Mutating a minibinder against the ATP synthase epsilon chain

The target is the epsilon chain of ATP synthase from Planctomycetota, or possibly one domain of it. The binding site lies mostly on its strands and takes in neighboring loops.

Target sequence: MAKSFRCRLVTPTASVFDEAVAYASIPAWDGLFGVLPGRAPILARMGAGELRVDFPDSSKGEGGSRSYFVEGGFVQMAGEQLTVLAERATPAEQLSATDAQKELDALMARSIPDGAKDRQAQVDRLNRDRQCARQKIALARAQKGI

Starting binder, 82 residues: MKKRYKRYKIRFEDEEVTIDIDEDEDDEFSNEEVRYIIRLIRARKGDGIEIEVEEDIVELTEEEYEEFVKEFNEFLDRLLEN

Predicted complex (target, then binder):
Amino acid sequence: MAKSFRCRLVTPTASVFDEAVAYASIPAWDGLFGVLPGRAPILARMGAGELRVDFPDSSKGEGGSRSYFVEGGFVQMAGEQLTVLAERATPAEQLSATDAQKELDALMARSIPDGAKDRQAQVDRLNRDRQCARQKIALARAQKGI
Amino acid sequence: MKKRYKRYKIRFEDEEVTIDIDEDEDDEFSNEEVRYIIRLIRARKGDGIEIEVEEDIVELTEEEYEEFVKEFNEFLDRLLEN
């Protein structure tokens, strides 16, 4: 018997996804981690990246996986329910590699002045934003296949 | 076996939602989650809604924590339906 758990993806403005899944890959703040049925309770800060879910084998006939690019927020797991409270969530097939490249180009053109207040924090944020844009480009291009 | 949690009760209109966060999480993380839920409520009910937050420390068994997660998801179901 294939086991599953409820996975729910929510933003402040929408319920984006609510399905039974067999596996979820979560882009937590400090890296990716996987969730299977029976995972011990967890509460973690989200980073930015690909949230991927795998559906139970063949029970839906349209199975496989589904991906979203998520940014920010939190993830909570307990009692066979996984809840992802994202700041933003975009289905991977709706990403535009061209728009994400424009975003990266603008970020690469920025610099933080040597005398800026809290300079290291601003540099760290800029680097995270650059990384986020790069991951968005990569995910968008993966959707095109060939 | 019981574990300690920070319990936040968020009240608005005639409704209340509870959030239980592992006591070991730092205060900044706990405050960010509470603020996220407040933003979610205001997105659905209006920016001017009065919201009251009460904080406590509770001890929960694993079963009681799982019940909290279930009740929280039911709250989301009600809030997001319209």

The site includes hydrophobic target residues (V10, P12, P41, L43, F74, L85) and charged ones (R6, R8, R45, E87). The binder meets it mainly with two helices. All complexes here are models, and the binding outcomes are predicted from them rather than measured. Each candidate mutates the best design so far and is compared with it.

1. On the binder's second helix, Y65 rests on target P41 and F72 on target L85. What do Y65E and F72M do together? Result: Predicted binding is reduced, and no reliable pose emerges. Losing two aromatic rings may weaken hydrophobic packing, though neither mutation can be singled out.

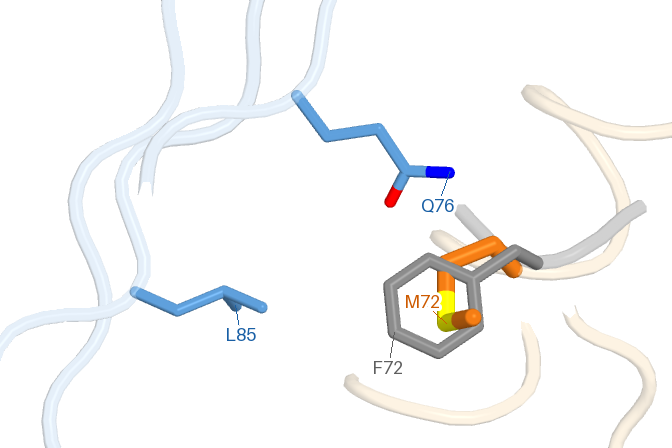
F72M near target Q76 and L85, with the old side chain gray, the new one orange and target residues blue. The close-ups each come from a single predicted structure, whose polar contacts are dashed; the text follows the consensus of the predictions, so the two can differ.

2. Binder Y36, on the first helix, hydrogen-bonds to the backbone of target V10 and A86 and lies against P12, L85, A86 and E87. How does Y36Q fare with F72Y, at the contact with target L85? Result: The pair is strongly disfavored by the calculation, and the binder's placement is uncertain. Glutamine probably cannot replace the ring's broad surface, and the added hydroxyl at 72 may also cost something.

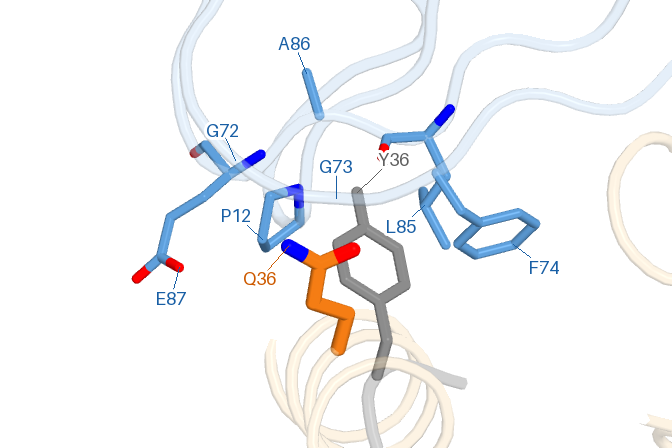
Y36Q with target P12, F74, L85 and E87.

3. First-helix E32 forms a salt bridge with target R45. What follows from E32I? Result: The mutation is expected to reduce affinity. No dependable pose is found, but isoleucine cannot pair with arginine's charge, a likely cause.

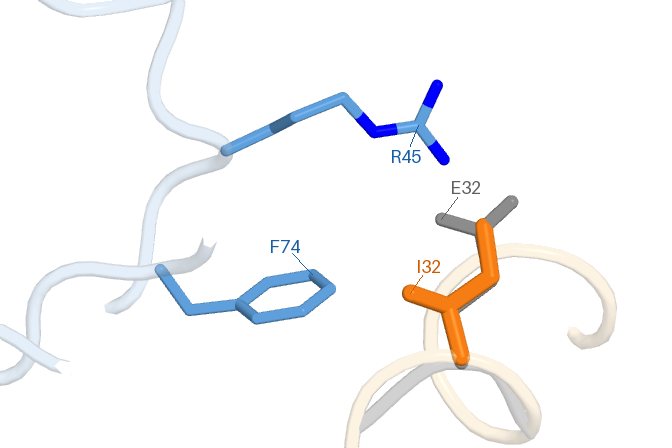
E32I, laid onto the earlier design's pose, with target R45 and F74.

4. Binder E33 grazes target L43 and F74, and binder E62 grazes P41. What about E33D with E62L? Result: The candidate underperforms in silico and has no convincing pose. Such faint original contacts do not explain the loss.

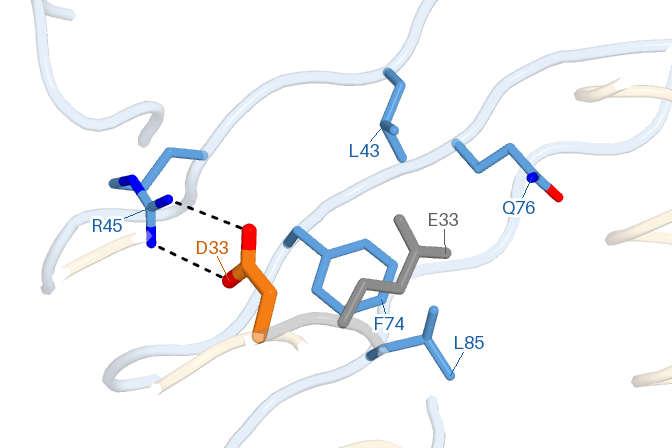
E33D with target L43, F74 and Q76.

5. I21, on the binder's second strand, sits against target L43. Does I21Y make a difference? Result: Predicted binding is essentially unchanged, and the mutation is not kept. Tyrosine also touches L43, while binder F72 leaves target L85. Position 21 seems to tolerate either side chain.

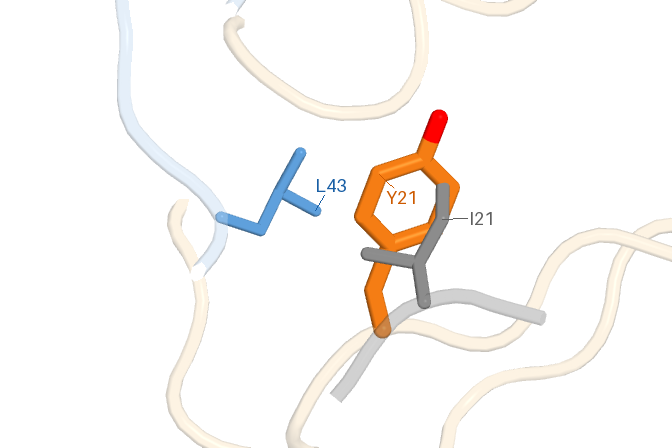
I21Y beside target L43.

6. First-helix R35 has no lasting contact with the target. What does the charge reversal R35D do? Result: It is expected to enhance affinity and is carried forward. Aspartate makes no steady contact either, but binder E33 now packs against target L43. The benefit may be indirect, through overall charge or the helix's position.

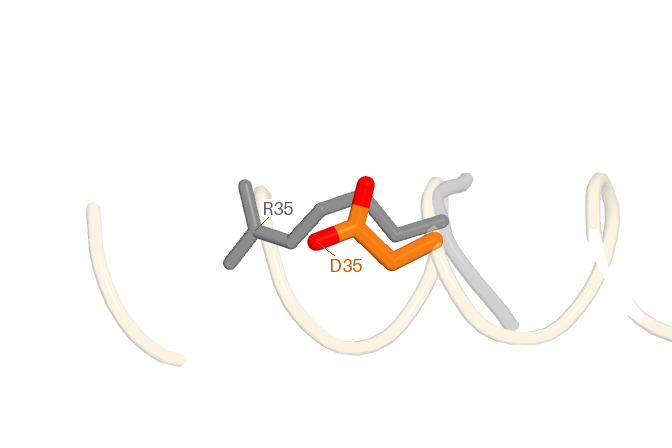
R35D, with no target residue close enough to draw.

7. Binder R44 initially hydrogen-bonded to the backbone of target P12 and now only brushes T13, A14 and S15. Binder N73 touches target Q81 and hydrogen-bonds to T83. How do R44L and N73Y fare? Result: Predicted binding is sharply reduced, with no trustworthy pose. Tyrosine may be too bulky for asparagine's polar niche, but either mutation could be responsible.

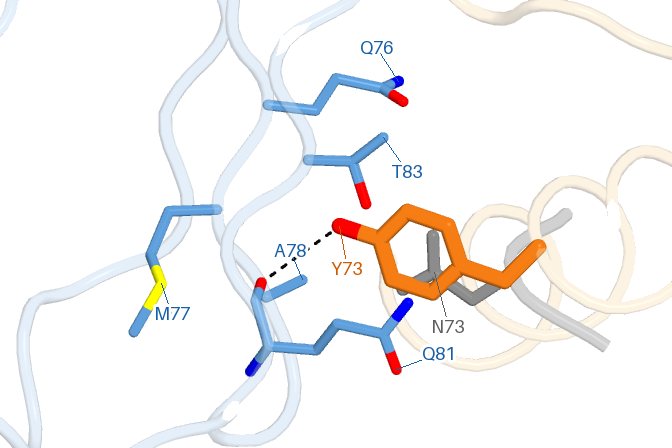
N73Y with target Q76, Q81 and T83.

8. Binder Y65 and E66 both contact target P41. What happens with Y65F and E66Y? Result: The candidate underperforms badly in silico. F65 moves to target L43, and Y66 packs against P41 and I42 and hydrogen-bonds to the P41 backbone. Binder I21 and F29 lose L43, and F29 also loses target A44, so the new contacts may come at the expense of better ones.

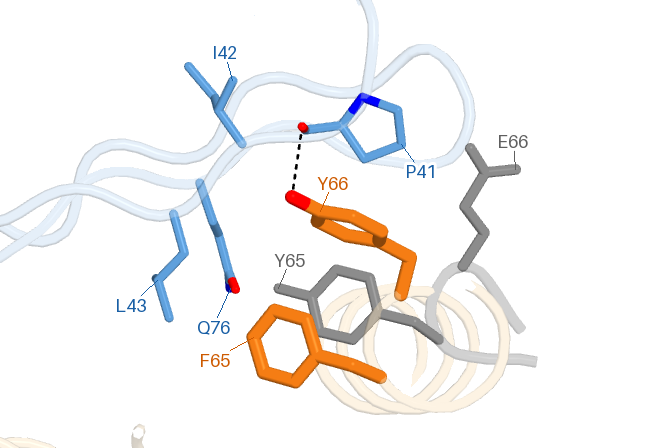
E66Y and Y65F with target P41, I42 and L43.

9. First-helix F29 covers target L43, A44 and R45. What is the effect of F29V? Result: It is expected to reduce affinity greatly. Valine reaches only R45, suggesting that hydrophobicity is not enough without the ring's reach.

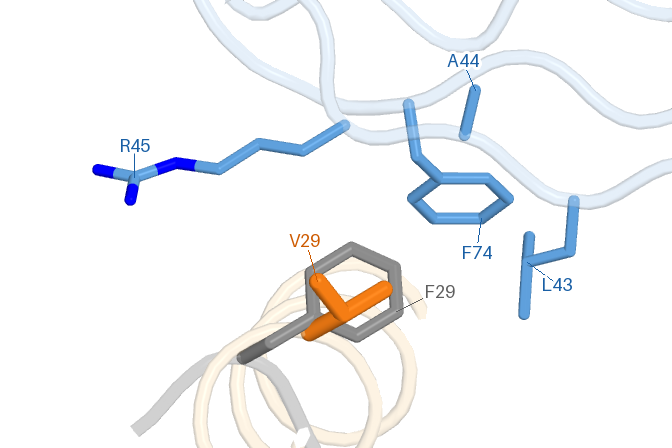
F29V with target L43, A44, R45 and F74.

10. Binder Y36 has its two backbone hydrogen bonds and packs against target P12, F74 and L85 through E87; binder V69 touches target Q76 and A78. How do Y36M and V69L compare? Result: The calculation disfavors them. Methionine loses both bonds, along with P12 and F74. L69 shifts to target P41 through L43 and makes a backbone hydrogen bond with Q76. Binder D26 gains a salt bridge to target R45, while F29 loses L43 and A44. The rearrangement apparently fails to repay the losses.

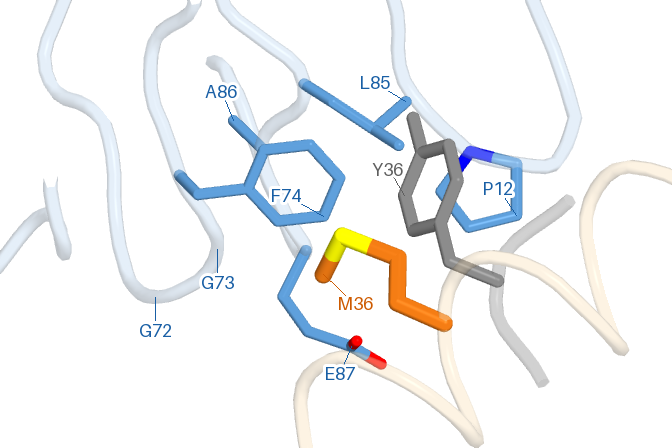
Y36M with target P12, F74, L85 and E87.

11. Returning to the two binder residues on target P41, what do Y65F and E66F give? Result: Predicted binding is greatly reduced. F65 contacts target L43 and F66 contacts P41 and I42, while binder I21 and E33 lose L43 and F29 loses A44. As in candidate 8, the cause could be the missing hydroxyl at 65, the ring at 66, or both.

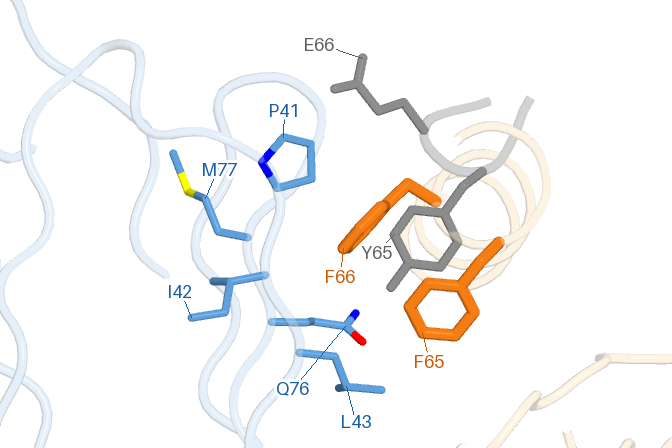
E66F and Y65F with target P41, I42 and L43.

12. Binder R44, on the first helix, skims target T13 through S15. How does R44S fare? Result: It underperforms in silico. Serine makes no steady contact, and binder F29 slips off target L43 and A44. Arginine may help position the helix despite touching so little.

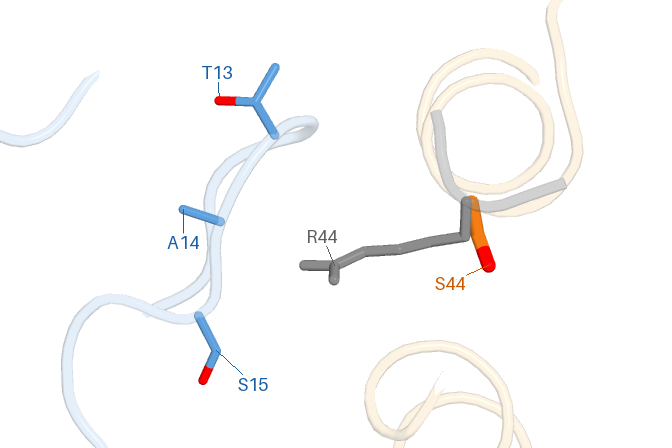
R44S with target T13, A14 and S15.

13. Binder F29 lies over target L43 through R45, and binder L40 meets target P12. What comes of F29R with L40V? Result: The pair is heavily disfavored by the calculation, and the pose is unresolved. Arginine would put a like charge near target R45, and valine may fall short of P12; their shares are unknown.

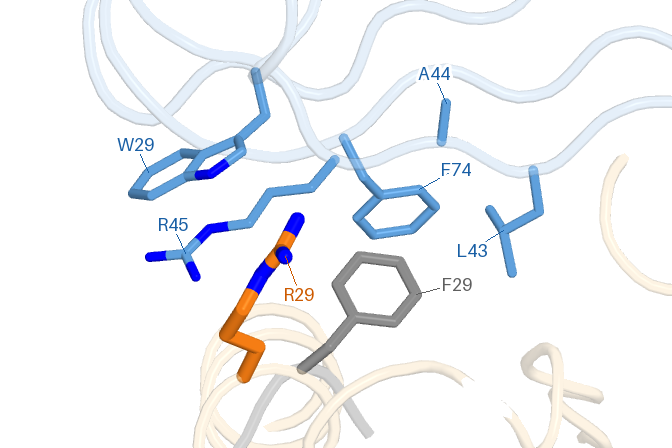
F29R with target L43, A44, R45 and F74.

14. What does R44L do alone, at the binder's light contact with target T13 through S15? Result: Predicted binding is steeply reduced. Leucine finds no lasting partner, and binder I37 loses target F74. This mutation could thus account for candidate 7's outcome. With serine also disfavored, arginine's charge or length probably matters, though the contacts do not show how.

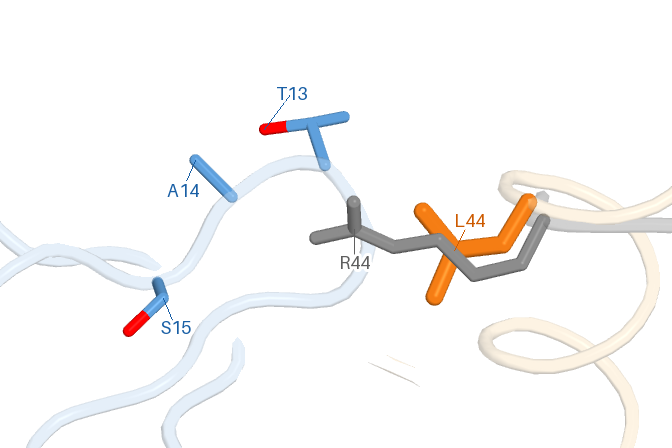
R44L with target T13, A14 and S15.

15. Binder Y36 both packs against the target and hydrogen-bonds to the backbone of its V10 and A86. What does Y36F, which removes only the hydroxyl, do? Result: It is expected to reduce affinity substantially. The ring keeps all its packing partners, but both bonds vanish, and binder E66, V69 and F72 each lose a contact. The hydroxyl likely anchors the pose. Why candidate 10 loses the same bonds at less cost is unclear.

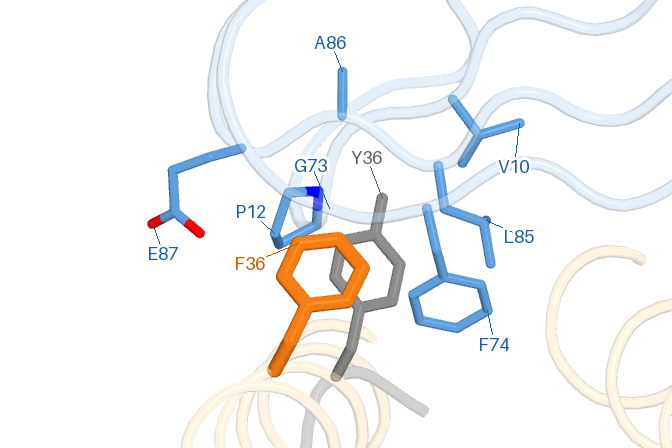
Y36F with target V10, P12, L85 and A86.

16. E25, in a binder loop, has no steady target contact, and second-helix L80 touches target V10. How do E25R and L80F fare? Result: The candidate outperforms in silico and becomes the best design so far. R25 hydrogen-bonds to the backbone of target L43, and F80 spreads across V10, A14 and S15. Both plausibly extend the interface, though neither is tested alone.

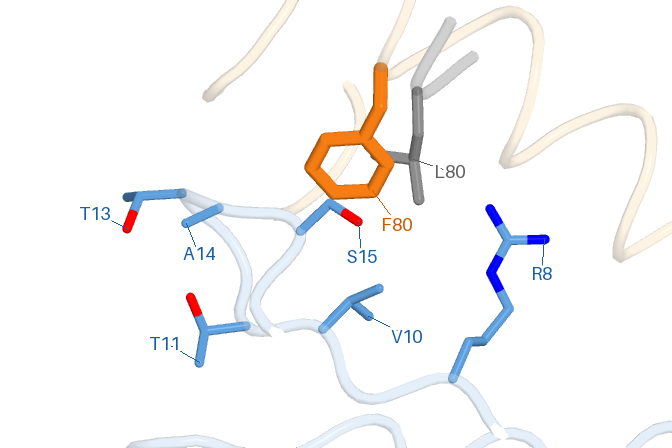
L80F with target V10, A14 and S15.

17. Binder F29 now packs against target F74 as well as L43 through R45. What does F29S do? Result: Predicted binding is reduced. Serine scarcely reaches R45 and F74, and binder R25 loses its bond to L43. As with valine, a small side chain seems to leave this patch uncovered.

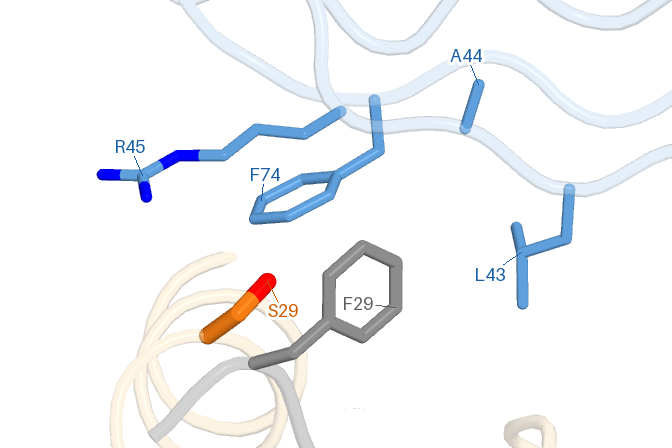
F29S with target L43, A44, R45 and F74.

18. Binder E33 lies against target L43 and F74, and binder E66 now touches target G79. What about E33L with E66I? Result: The calculation favors the pair, and both are kept. L33 retains the same partners, and I66 packs against target P41. Replacing charges beside nonpolar residues probably lowers the cost of shedding water, although the credit cannot be divided.

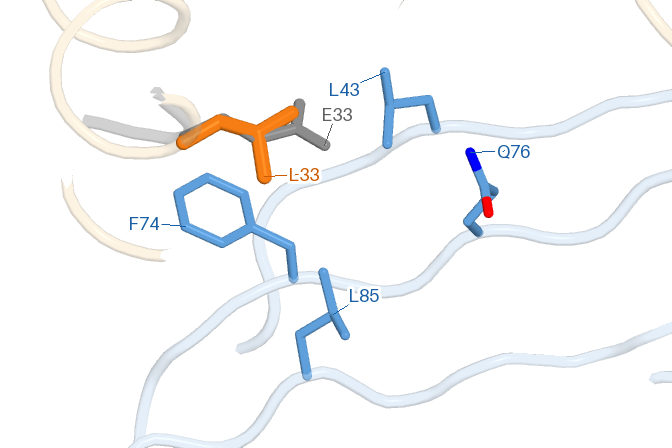
E33L with target L43, F74, Q76 and L85.

The best design overall is candidate 18, carrying E25R, E33L, R35D, E66I and L80F. It far outperforms the starting binder in silico, and its interface is modeled with confidence.

Final sequence: MKKRYKRYKIRFEDEEVTIDIDEDRDDEFSNELVDYIIRLIRARKGDGIEIEVEEDIVELTEEEYIEFVKEFNEFLDRLFEN

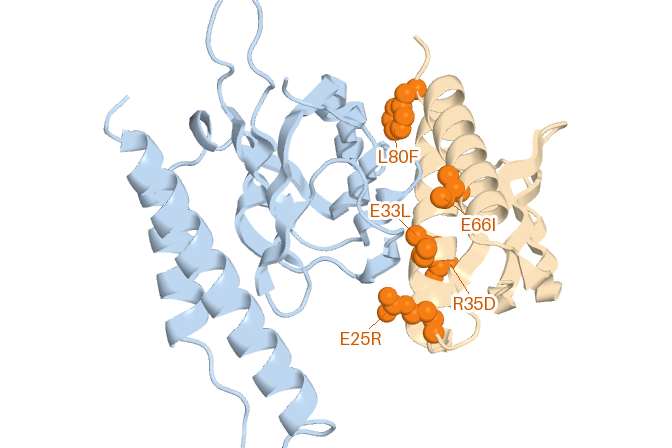
The final complex, with the target pale blue, the binder pale orange and side chains that differ from the start as orange spheres.

For this target, the predictions favor a first helix with phenylalanine at 29 over target L43 through R45 and F74, glutamate at 32 paired with R45, and tyrosine at 36 bonded to the V10 and A86 backbone. They also prefer aspartate at 35 and arginine at 44, for reasons the contacts leave open. Favored as pairs are leucine at 33 with isoleucine at 66, on the target's hydrophobic L43, F74 and P41, and arginine at 25 with phenylalanine at 80, reaching the L43 backbone and the V10 patch. The final model also has binder N73 hydrogen-bonded to target R8, Q81 and T83, and salt bridges from binder R39 to E87 and from binder D77 to R6 and R8.

The predictions argue against shrinking binder F29, removing the charge of E32 or the hydroxyl of Y36, replacing R44 with serine or leucine, and combining Y65F with an aromatic residue at 66.